Minibinder design against a putative toxin-antitoxin system toxin component, PIN family

Target sequence: MPVVVIDTNLIIAGRWKRDSSSNRIIDRVIEGKLKAVYTTETKNENLYILEKVKAPKDYIDKILRFYRVSKKVYSKRKITACPDKADNRFLEVAVAGKADYIITSDRDLLDMREFEGVKILKPGAFERLYNIHFGR

Starting binder sequence: GLSPAERRRLQLRLMVAQMLLAVRLMEALNGNDNDDPSQENIVYSDADIARYGAMSFKEARREYRANPKKFKSRKGLQKEIDRLEARLAAQ

Co-folded model of the target and the binder:
């Protein structure tokens, strides 16, 4: 079972793009077919923002369920590989959680292709890979 | 009540206002809080709304960091969200 980090921007953006690869990947995690890792900080930031922007209750409940089934990790390593500090936090989560993939639409992360064995993919690319190699 | 076209227009404006508020909140958490009362009165044209609506959340954050003075304040965005929700709920 692959272990993924889902870029927090995708979780927030999923409020507006319900029929998307990102939302289907979140569904696979909720169903127990993928494992996701997160930190308390990224979870709290996402939930705070979704509540402040008045995201629909059904979406907030979905994201709460996503975090409930996901694995909380702690990172004390500081990574400075990306210019954007927020992007470096996803690398930190991935290393701490021994993730196989980071799923993101961020070009700065995608241009890296890989970091210390962690592959960096767009949601659509990961979904295609998952259907071929993991979702038999 | 609202025509289907007017409903679509207001829904897009609501979606953009919510996304821009999310941008401000995320950037404030990262130490980039440039909120200013003069930004409460910024008005977005339909062309502005279409442009923001075509952006990813990350692209909008990048644009905010490059020119925060073009962004409506948190208070202004919250008022706009409240007004748009009331209009959409009223039929």
């Amino acid at each position: 079972m692959p272990v993924v980090v889902i870029d927090t921007n995708l979780i927030i953006a999923g409020r507006w793009k319900r029929d998307s690869s990102s939302n289907r990947i979140i569904d696979r995690v909720i169903e127990g077919k993928l494992k996701a890792v997160y930190t308390t900080e990224t979870k709290n930031e996402n939930l705070y923002i979704l509540e402040k922007v008045k995201a629909p209750k059904d979406y907030i409940d979905k994201i709460l369920r996503f975090y409930r089934v996901s694995k909380k990790v702690y990172s004390k390593r500081k990574i400075t590989a990306c210019p954007d500090k927020a992007d470096n936090r996803f690398l930190e989560v991935a290393v701490a959680g021994k993730a196989d993939y980071i799923i993101t639409s961020d070009r700065d992360l995608l241009d890296m292709r890989e970091f210390e064995g962690v592959k960096i993919l767009k949601p659509g690319a990961f979904e295609r890979l998952y259907n071929i190699h993991f979702g038999r | 009540g609202l025509s289907p076209a007017e409903r679509r227009r207001l829904q897009l404006r609501l979606m953009v206002a919510q996304m821009l508020l999310a941008v401000r909140l995320m950037e404030a958490l990262n130490g980039n809080d440039n909120d200013d009362p003069s930004q409460e009165n910024i008005v977005y044209s339909d062309a502005d709304i279409a442009r923001y609506g075509a952006m990813s959340f990350k692209e909008a954050r990048r644009e905010y960091r490059a020119n925060p003075k073009k962004f409506k304040s948190r208070k202004g965005l919250q008022k706009e969200i409240d007004r748009l929700e009331a209009r959409l709920a009223a039929q």

All structures and outcomes here are computed predictions, with nothing measured in a lab.

Step 1. The binder changes are Met15 to Lys and Lys58 to Arg. In the starting design, the first reference, Met15 rests on target Trp16, while Lys58 forms salt bridges with target Asp84 and Asp87 and touches Asp106. The pair is predicted to be neutral for binding and is not kept. Lys15 still lies on Trp16 and adds a backbone hydrogen bond, while Arg58 moves its salt bridge to Asp106. Long side chains and a retained charge at 58 probably make this an even trade.

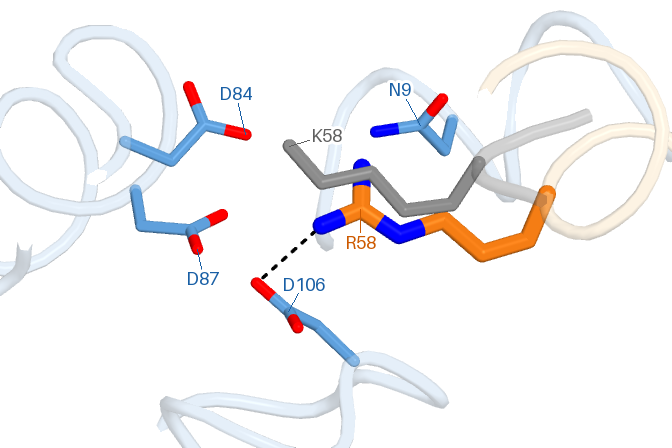
Binder Lys58 to Arg (old side chain gray, new orange) with target Asn9, Asp84, Asp87 and Asp106 (blue). Each close-up shows one of several predicted models, with close polar atoms joined by dashes; some don't hold up in repeat predictions, and the text doesn't count them.

Step 2. Leu29 to Lys and Asn30 to His alter the binder's first helix, where Leu29 contacts target Glu45 and Ile49, and Asn30 hydrogen-bonds to target Arg89. The changes seem not to matter for predicted binding and are dropped. Lys29 touches only Glu45, and His30 settles against target Ala86, perhaps offsetting the lost contacts.

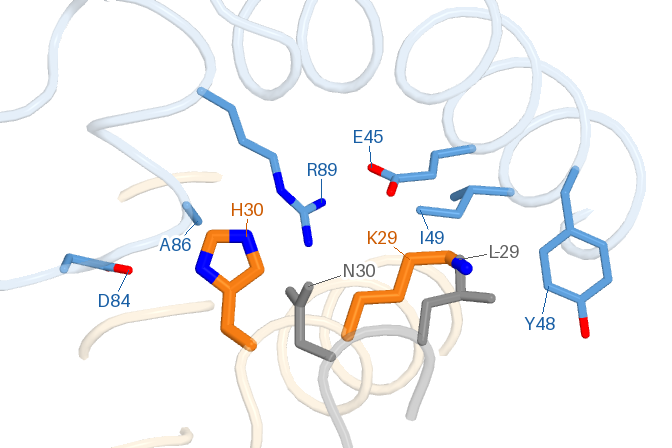
Binder Leu29 to Lys and Asn30 to His, with target Glu45, Ile49, Ala86 and Arg89.

Step 3. Ala22 to Tyr enlarges a first-helix residue that just grazes target Ile12, Ile49 and Val53. If the binder takes on this change, its engagement is expected to be severely impaired, so alanine stays. The complex cannot be modelled with confidence. A likely explanation is that the ring has no room between the helix and the target.

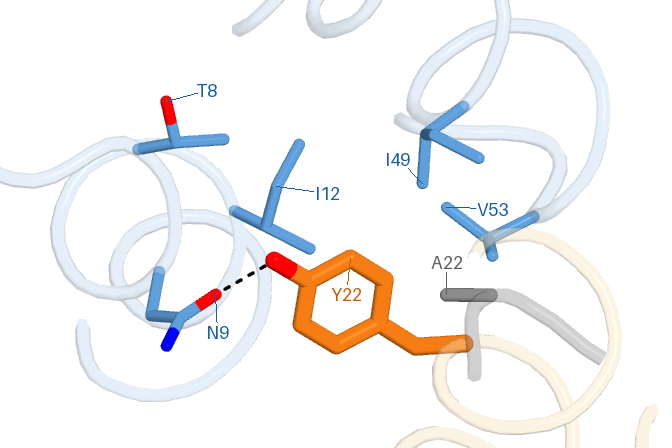
Binder Ala22 to Tyr, with target Ile12, Ile49 and Val53.

Step 4. Gln18 to Arg replaces a first-helix residue that lies on target Trp16 and hydrogen-bonds to target Arg15 and the Val53 backbone. This variant's computed binding is weaker than that of the reference, and it is discarded. Arg18 loses those contacts and puts a positive charge near Arg15, so repulsion is a plausible cause.

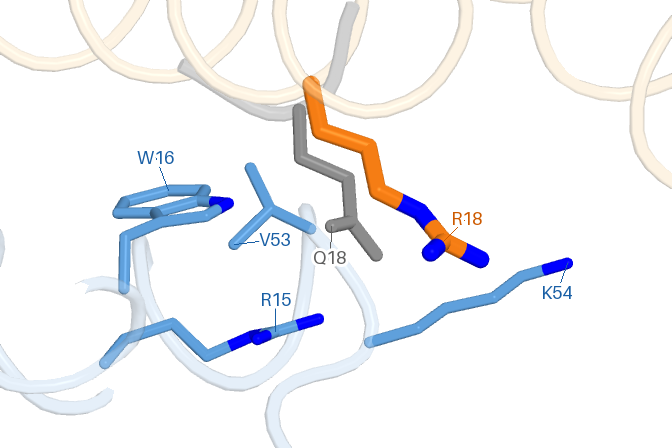
Binder Gln18 to Arg, with target Arg15, Trp16 and Val53.

Step 5. Met19 to Leu changes the next binder residue, which also leans on target Trp16. The predicted verdict is an equivalent binder, and methionine stays. Leu19 makes the same contact, suggesting that either hydrophobic side chain can cover this part of the indole ring.

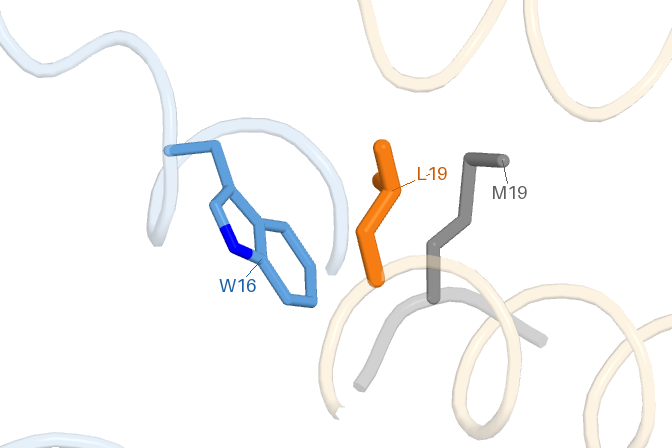
Binder Met19 to Leu, with target Trp16.

Step 6. Leu29 to Phe comes with Gln78 to Asn in the binder's fourth helix. Leu29 contacts target Glu45 and Ile49, while Gln78 only brushes target Lys52 and Lys54. The pair is predicted to help binding, and this design becomes the reference. Phe29 keeps the leucine's partners and also reaches target Tyr48, whereas Asn78 makes no lasting contact. Broader aromatic packing is the likelier reason, although neither change is tested alone.

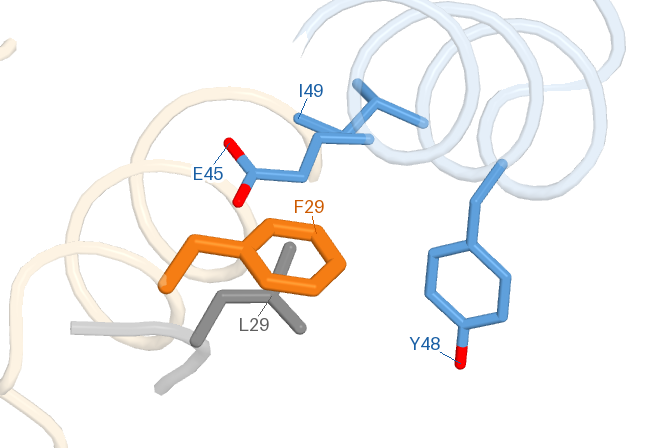
Binder Leu29 to Phe, with target Glu45, Tyr48 and Ile49.

Step 7. Ala22 to Phe and Leu25 to Lys fall on neighboring turns of the binder's first helix. Ala22 now sits against target Trp16, and Leu25 against target Ile49 and Lys52. The changes seem to hurt predicted binding badly and are dropped. No reliable bound arrangement emerges. A ring at 22 may again crowd the interface, but placing lysine beside hydrophobic Ile49 and positive Lys52 could also contribute.

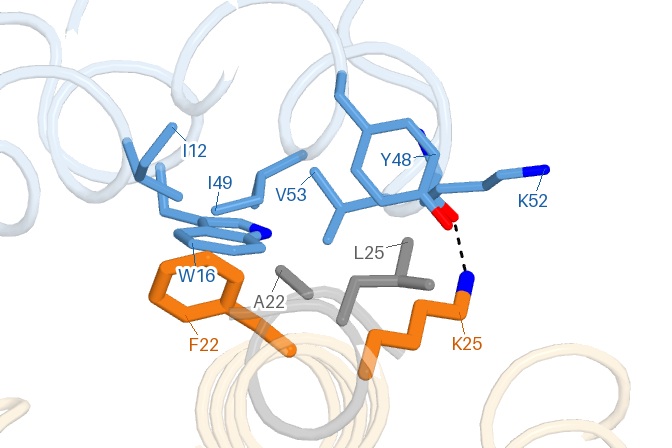
Binder Ala22 to Phe and Leu25 to Lys, with target Trp16, Ile49 and Lys52.

Step 8. Met26 to Phe is paired with Phe29 to Arg in the same helix. Met26 touches target Asn9, Ile12 and Ile49, and Phe29 covers target Glu45, Tyr48 and Ile49. With these changes, engagement is expected to be impaired, so the reference stands. Phe26 meets target Ile12, Glu45, Ile49 and Ala86, but Arg29 retains only Tyr48, and binder Leu25 loses Ile49. Poorer packing around 29 may outweigh the polar contacts gained elsewhere.

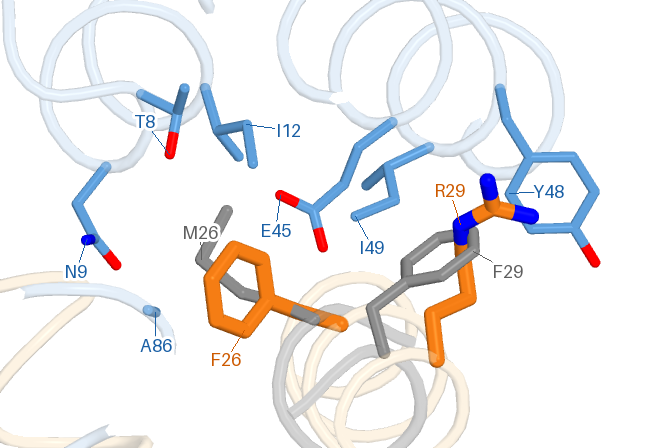
Binder Met26 to Phe and Phe29 to Arg, with target Ile12, Glu45, Tyr48, Ile49 and Ala86.

Step 9. Met26 to Leu accompanies Phe57 to Gln in the binder's third helix. Both old residues contact target Asn9 and Ile12, and Met26 also reaches Ile49. This variant's modelled binding is on par with that of the reference, which is retained. Leu26 keeps only Ile49 and Gln57 only Asn9. The contacts do not explain why leaving Ile12 costs so little.

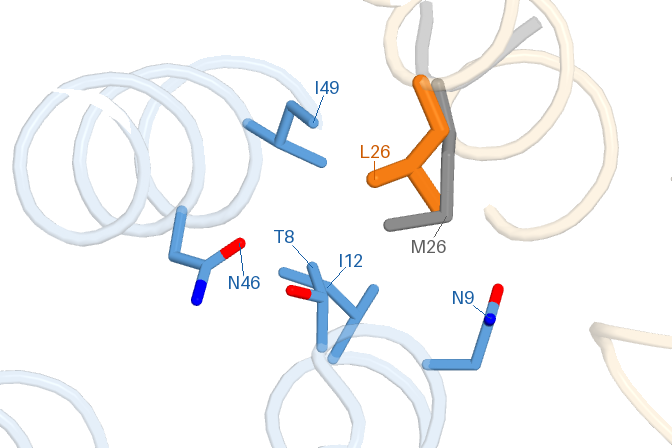
Binder Met26 to Leu, with target Asn9, Ile12 and Ile49.

Step 10. Asn78 to Glu changes a fourth-helix residue with no consistent partner on the target. The predicted verdict is an improved binder, which becomes the reference. Glu78 forms a salt bridge with target Lys52, and binder Glu85 gains packing against target Lys54. This lone change earns the credit, probably because its negative charge complements these lysines.

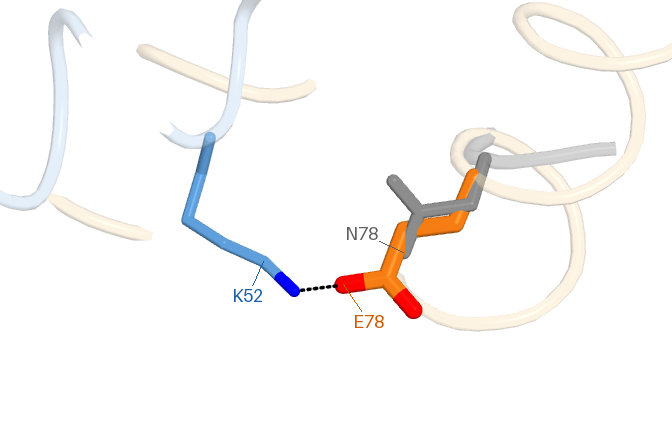
Binder Asn78 to Glu, with target Lys52.

Step 11. Gln18 to Ser shortens the binder side chain that hydrogen-bonds to target Arg15 and the Val53 backbone. The change is computed to be neutral for binding and is not kept. Ser18 scarcely reaches the target. Those hydrogen bonds therefore look dispensable, pointing to arginine's charge or bulk as the problem in step 4.

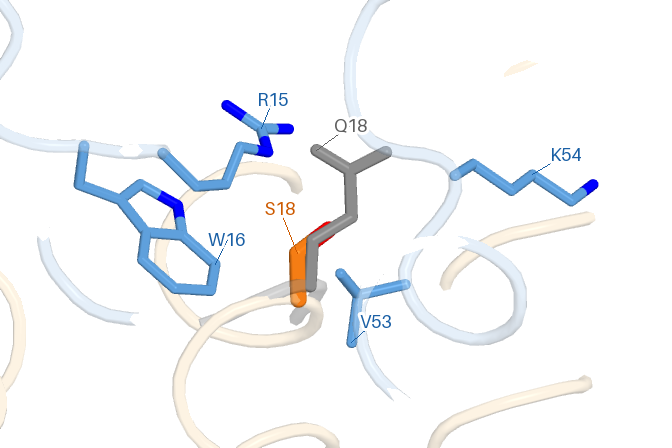
Binder Gln18 to Ser, with target Arg15, Trp16 and Val53.

Step 12. Phe29 to Gln comes with Arg51 to Met in the binder's second helix. Phe29 lies across target Glu45, Tyr48 and Ile49, while Arg51 has no stable target contact. The changes seem to hurt predicted binding and are dropped. Gln29 touches only Glu45 and Met51 remains unengaged, so losing the ring's packing is the likely cost.

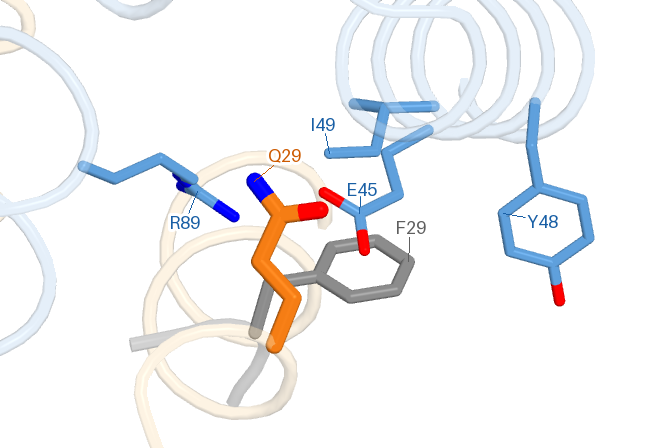
Binder Phe29 to Gln, with target Glu45, Tyr48 and Ile49.

Step 13. Phe29 to Asn replaces the ring on that same patch, and Glu85 to Asp shortens a fourth-helix residue that lies against target Lys54 and pairs with its charge. If the binder takes on both, its engagement is expected to be impaired, so neither is kept. Asn29 hydrogen-bonds to target Glu45, Asp85 preserves the salt bridge, and binder Leu25 loses target Tyr48. The hydrogen bond apparently cannot replace the hydrophobic contact.

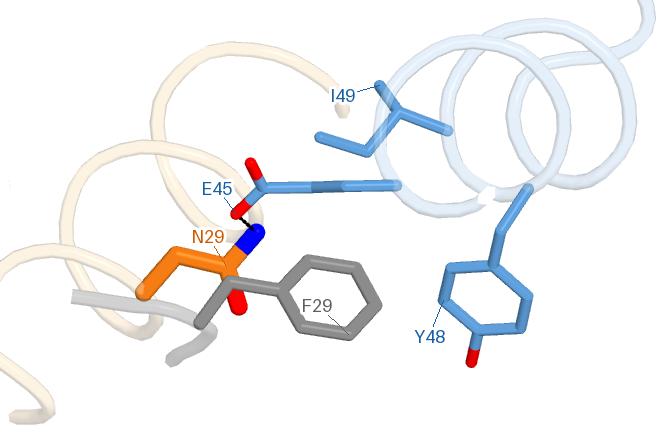
Binder Phe29 to Asn, with target Glu45, Tyr48 and Ile49.

Step 14. Phe29 to Gly is combined with Ala90 to Gln near the binder's C terminus. Phe29 covers target Glu45, Tyr48 and Ile49, while Ala90 has no regular partner. This variant's computed binding is far weaker than that of the reference, and it is discarded. Gly29 merely grazes Glu45, and Gln90 finds no steady contact. Glycine probably leaves the patch uncovered and may also loosen the helix.

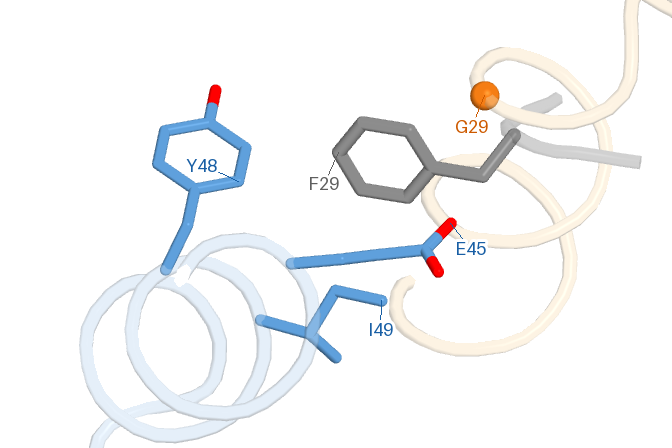
Binder Phe29 to Gly, with target Glu45, Tyr48 and Ile49.

Step 15. Lys58 to Arg and Arg74 to Glu alter the binder's third and fourth helices. In this reference, Lys58 only skims target Ser105, and Arg74 target Tyr48. The predicted verdict is an equivalent binder, so the reference stands. Arg58 rests on Ser105 and hydrogen-bonds to its backbone, Glu74 brushes target Lys52, and binder Glu85 loses its packing against target Lys54. These small shifts may cancel.

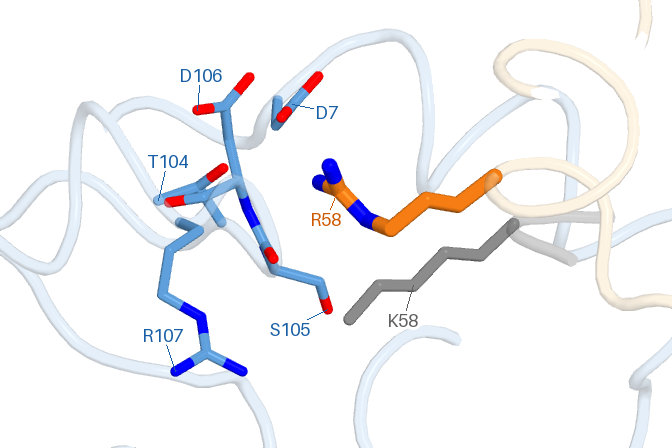
Binder Lys58 to Arg, with target Ser105 and Asp106.

Step 16. The binder changes are Met26 to Phe and Phe57 to Leu. Met26 contacts target Asn9, Ile12 and Ile49, and Phe57 now contacts target Ile12, Ala13 and Trp16. The pair is predicted to help binding and is carried into the reference. Phe26 keeps methionine's partners and adds target Ala86, while Leu57 sits on Asn9 and Ile12. Binder Gln18 gains packing and a hydrogen bond with Trp16, and binder Lys58 a salt bridge with target Asp84, though binder Ala22 leaves Trp16. The larger and smaller side chains may fit better together around Ile12, but neither change is isolated.

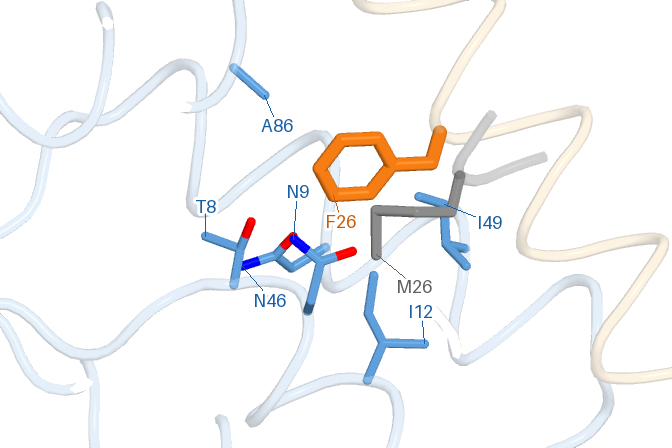
Binder Met26 to Phe, with target Asn9, Ile12, Ile49 and Ala86.

Step 17. The binder takes Phe26 to Leu and Glu85 to Met. Phe26 touches target Asn9, Ile12, Ile49 and Ala86, and Glu85 forms a salt bridge with target Lys54. The changes seem not to matter for predicted binding and are not kept. Leu26 holds only Ile49, Met85 lies along Lys54, and binder Gln18 gains packing against target Val53. The new packing may compensate, but neither the ring at 26 nor the charge at 85 looks essential.

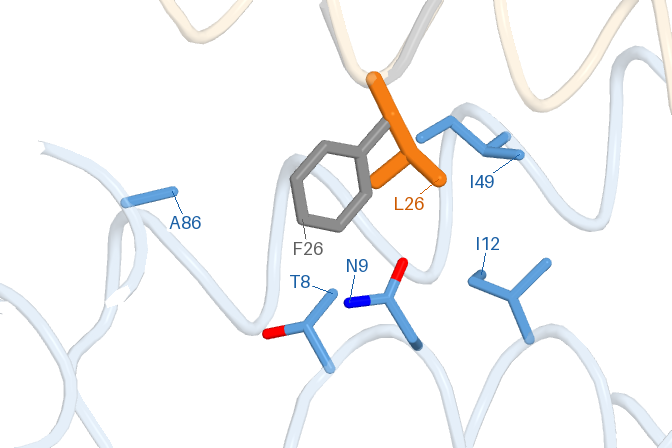
Binder Phe26 to Leu, with target Asn9, Ile12, Ile49 and Ala86.

The best design overall comes from step 16 and is predicted to bind far better than the start. Its net changes are Met26 to Phe, Leu29 to Phe, Phe57 to Leu and Gln78 to Glu.

Final binder sequence: GLSPAERRRLQLRLMVAQMLLAVRLFEAFNGNDNDDPSQENIVYSDADIARYGAMSLKEARREYRANPKKFKSRKGLEKEIDRLEARLAAQ

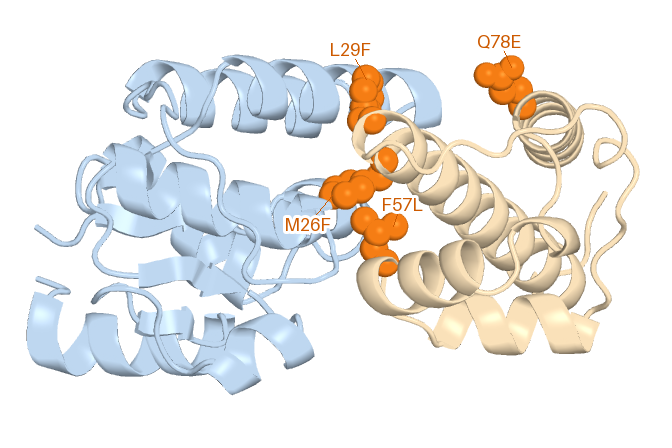
The final complex, with the target pale blue, the binder pale orange and side chains that differ from the start as orange spheres.

The predictions favor a hydrophobic face on the binder's first helix. The clearest preference is for phenylalanine at 29, spanning target Glu45, Tyr48 and Ile49. Every variant that trades it for a polar residue or glycine fares worse, although each carries another change. Binder Leu21 and Leu25 extend this face over target Val53, Tyr48 and Ile49, while Met15 and a methionine or leucine at 19 cover target Trp16. Binder Phe26 with Leu57 is favored around target Ile12, though leucine at 26 appears tolerated.

Around this core, the favored design matches charges. Binder Lys58, Arg61 and Arg62 face the acidic patch of target Asp84, Asp87, Asp106 and Asp108, and binder Asp82 and Glu85 face target Lys54. Glutamate is favored over asparagine at binder position 78, although its salt bridge to target Lys52 is not among the final model's contacts. The predictions argue against a bulky ring in place of binder Ala22, against arginine at 18 beside target Arg15, and against giving up the aromatic packing at 29.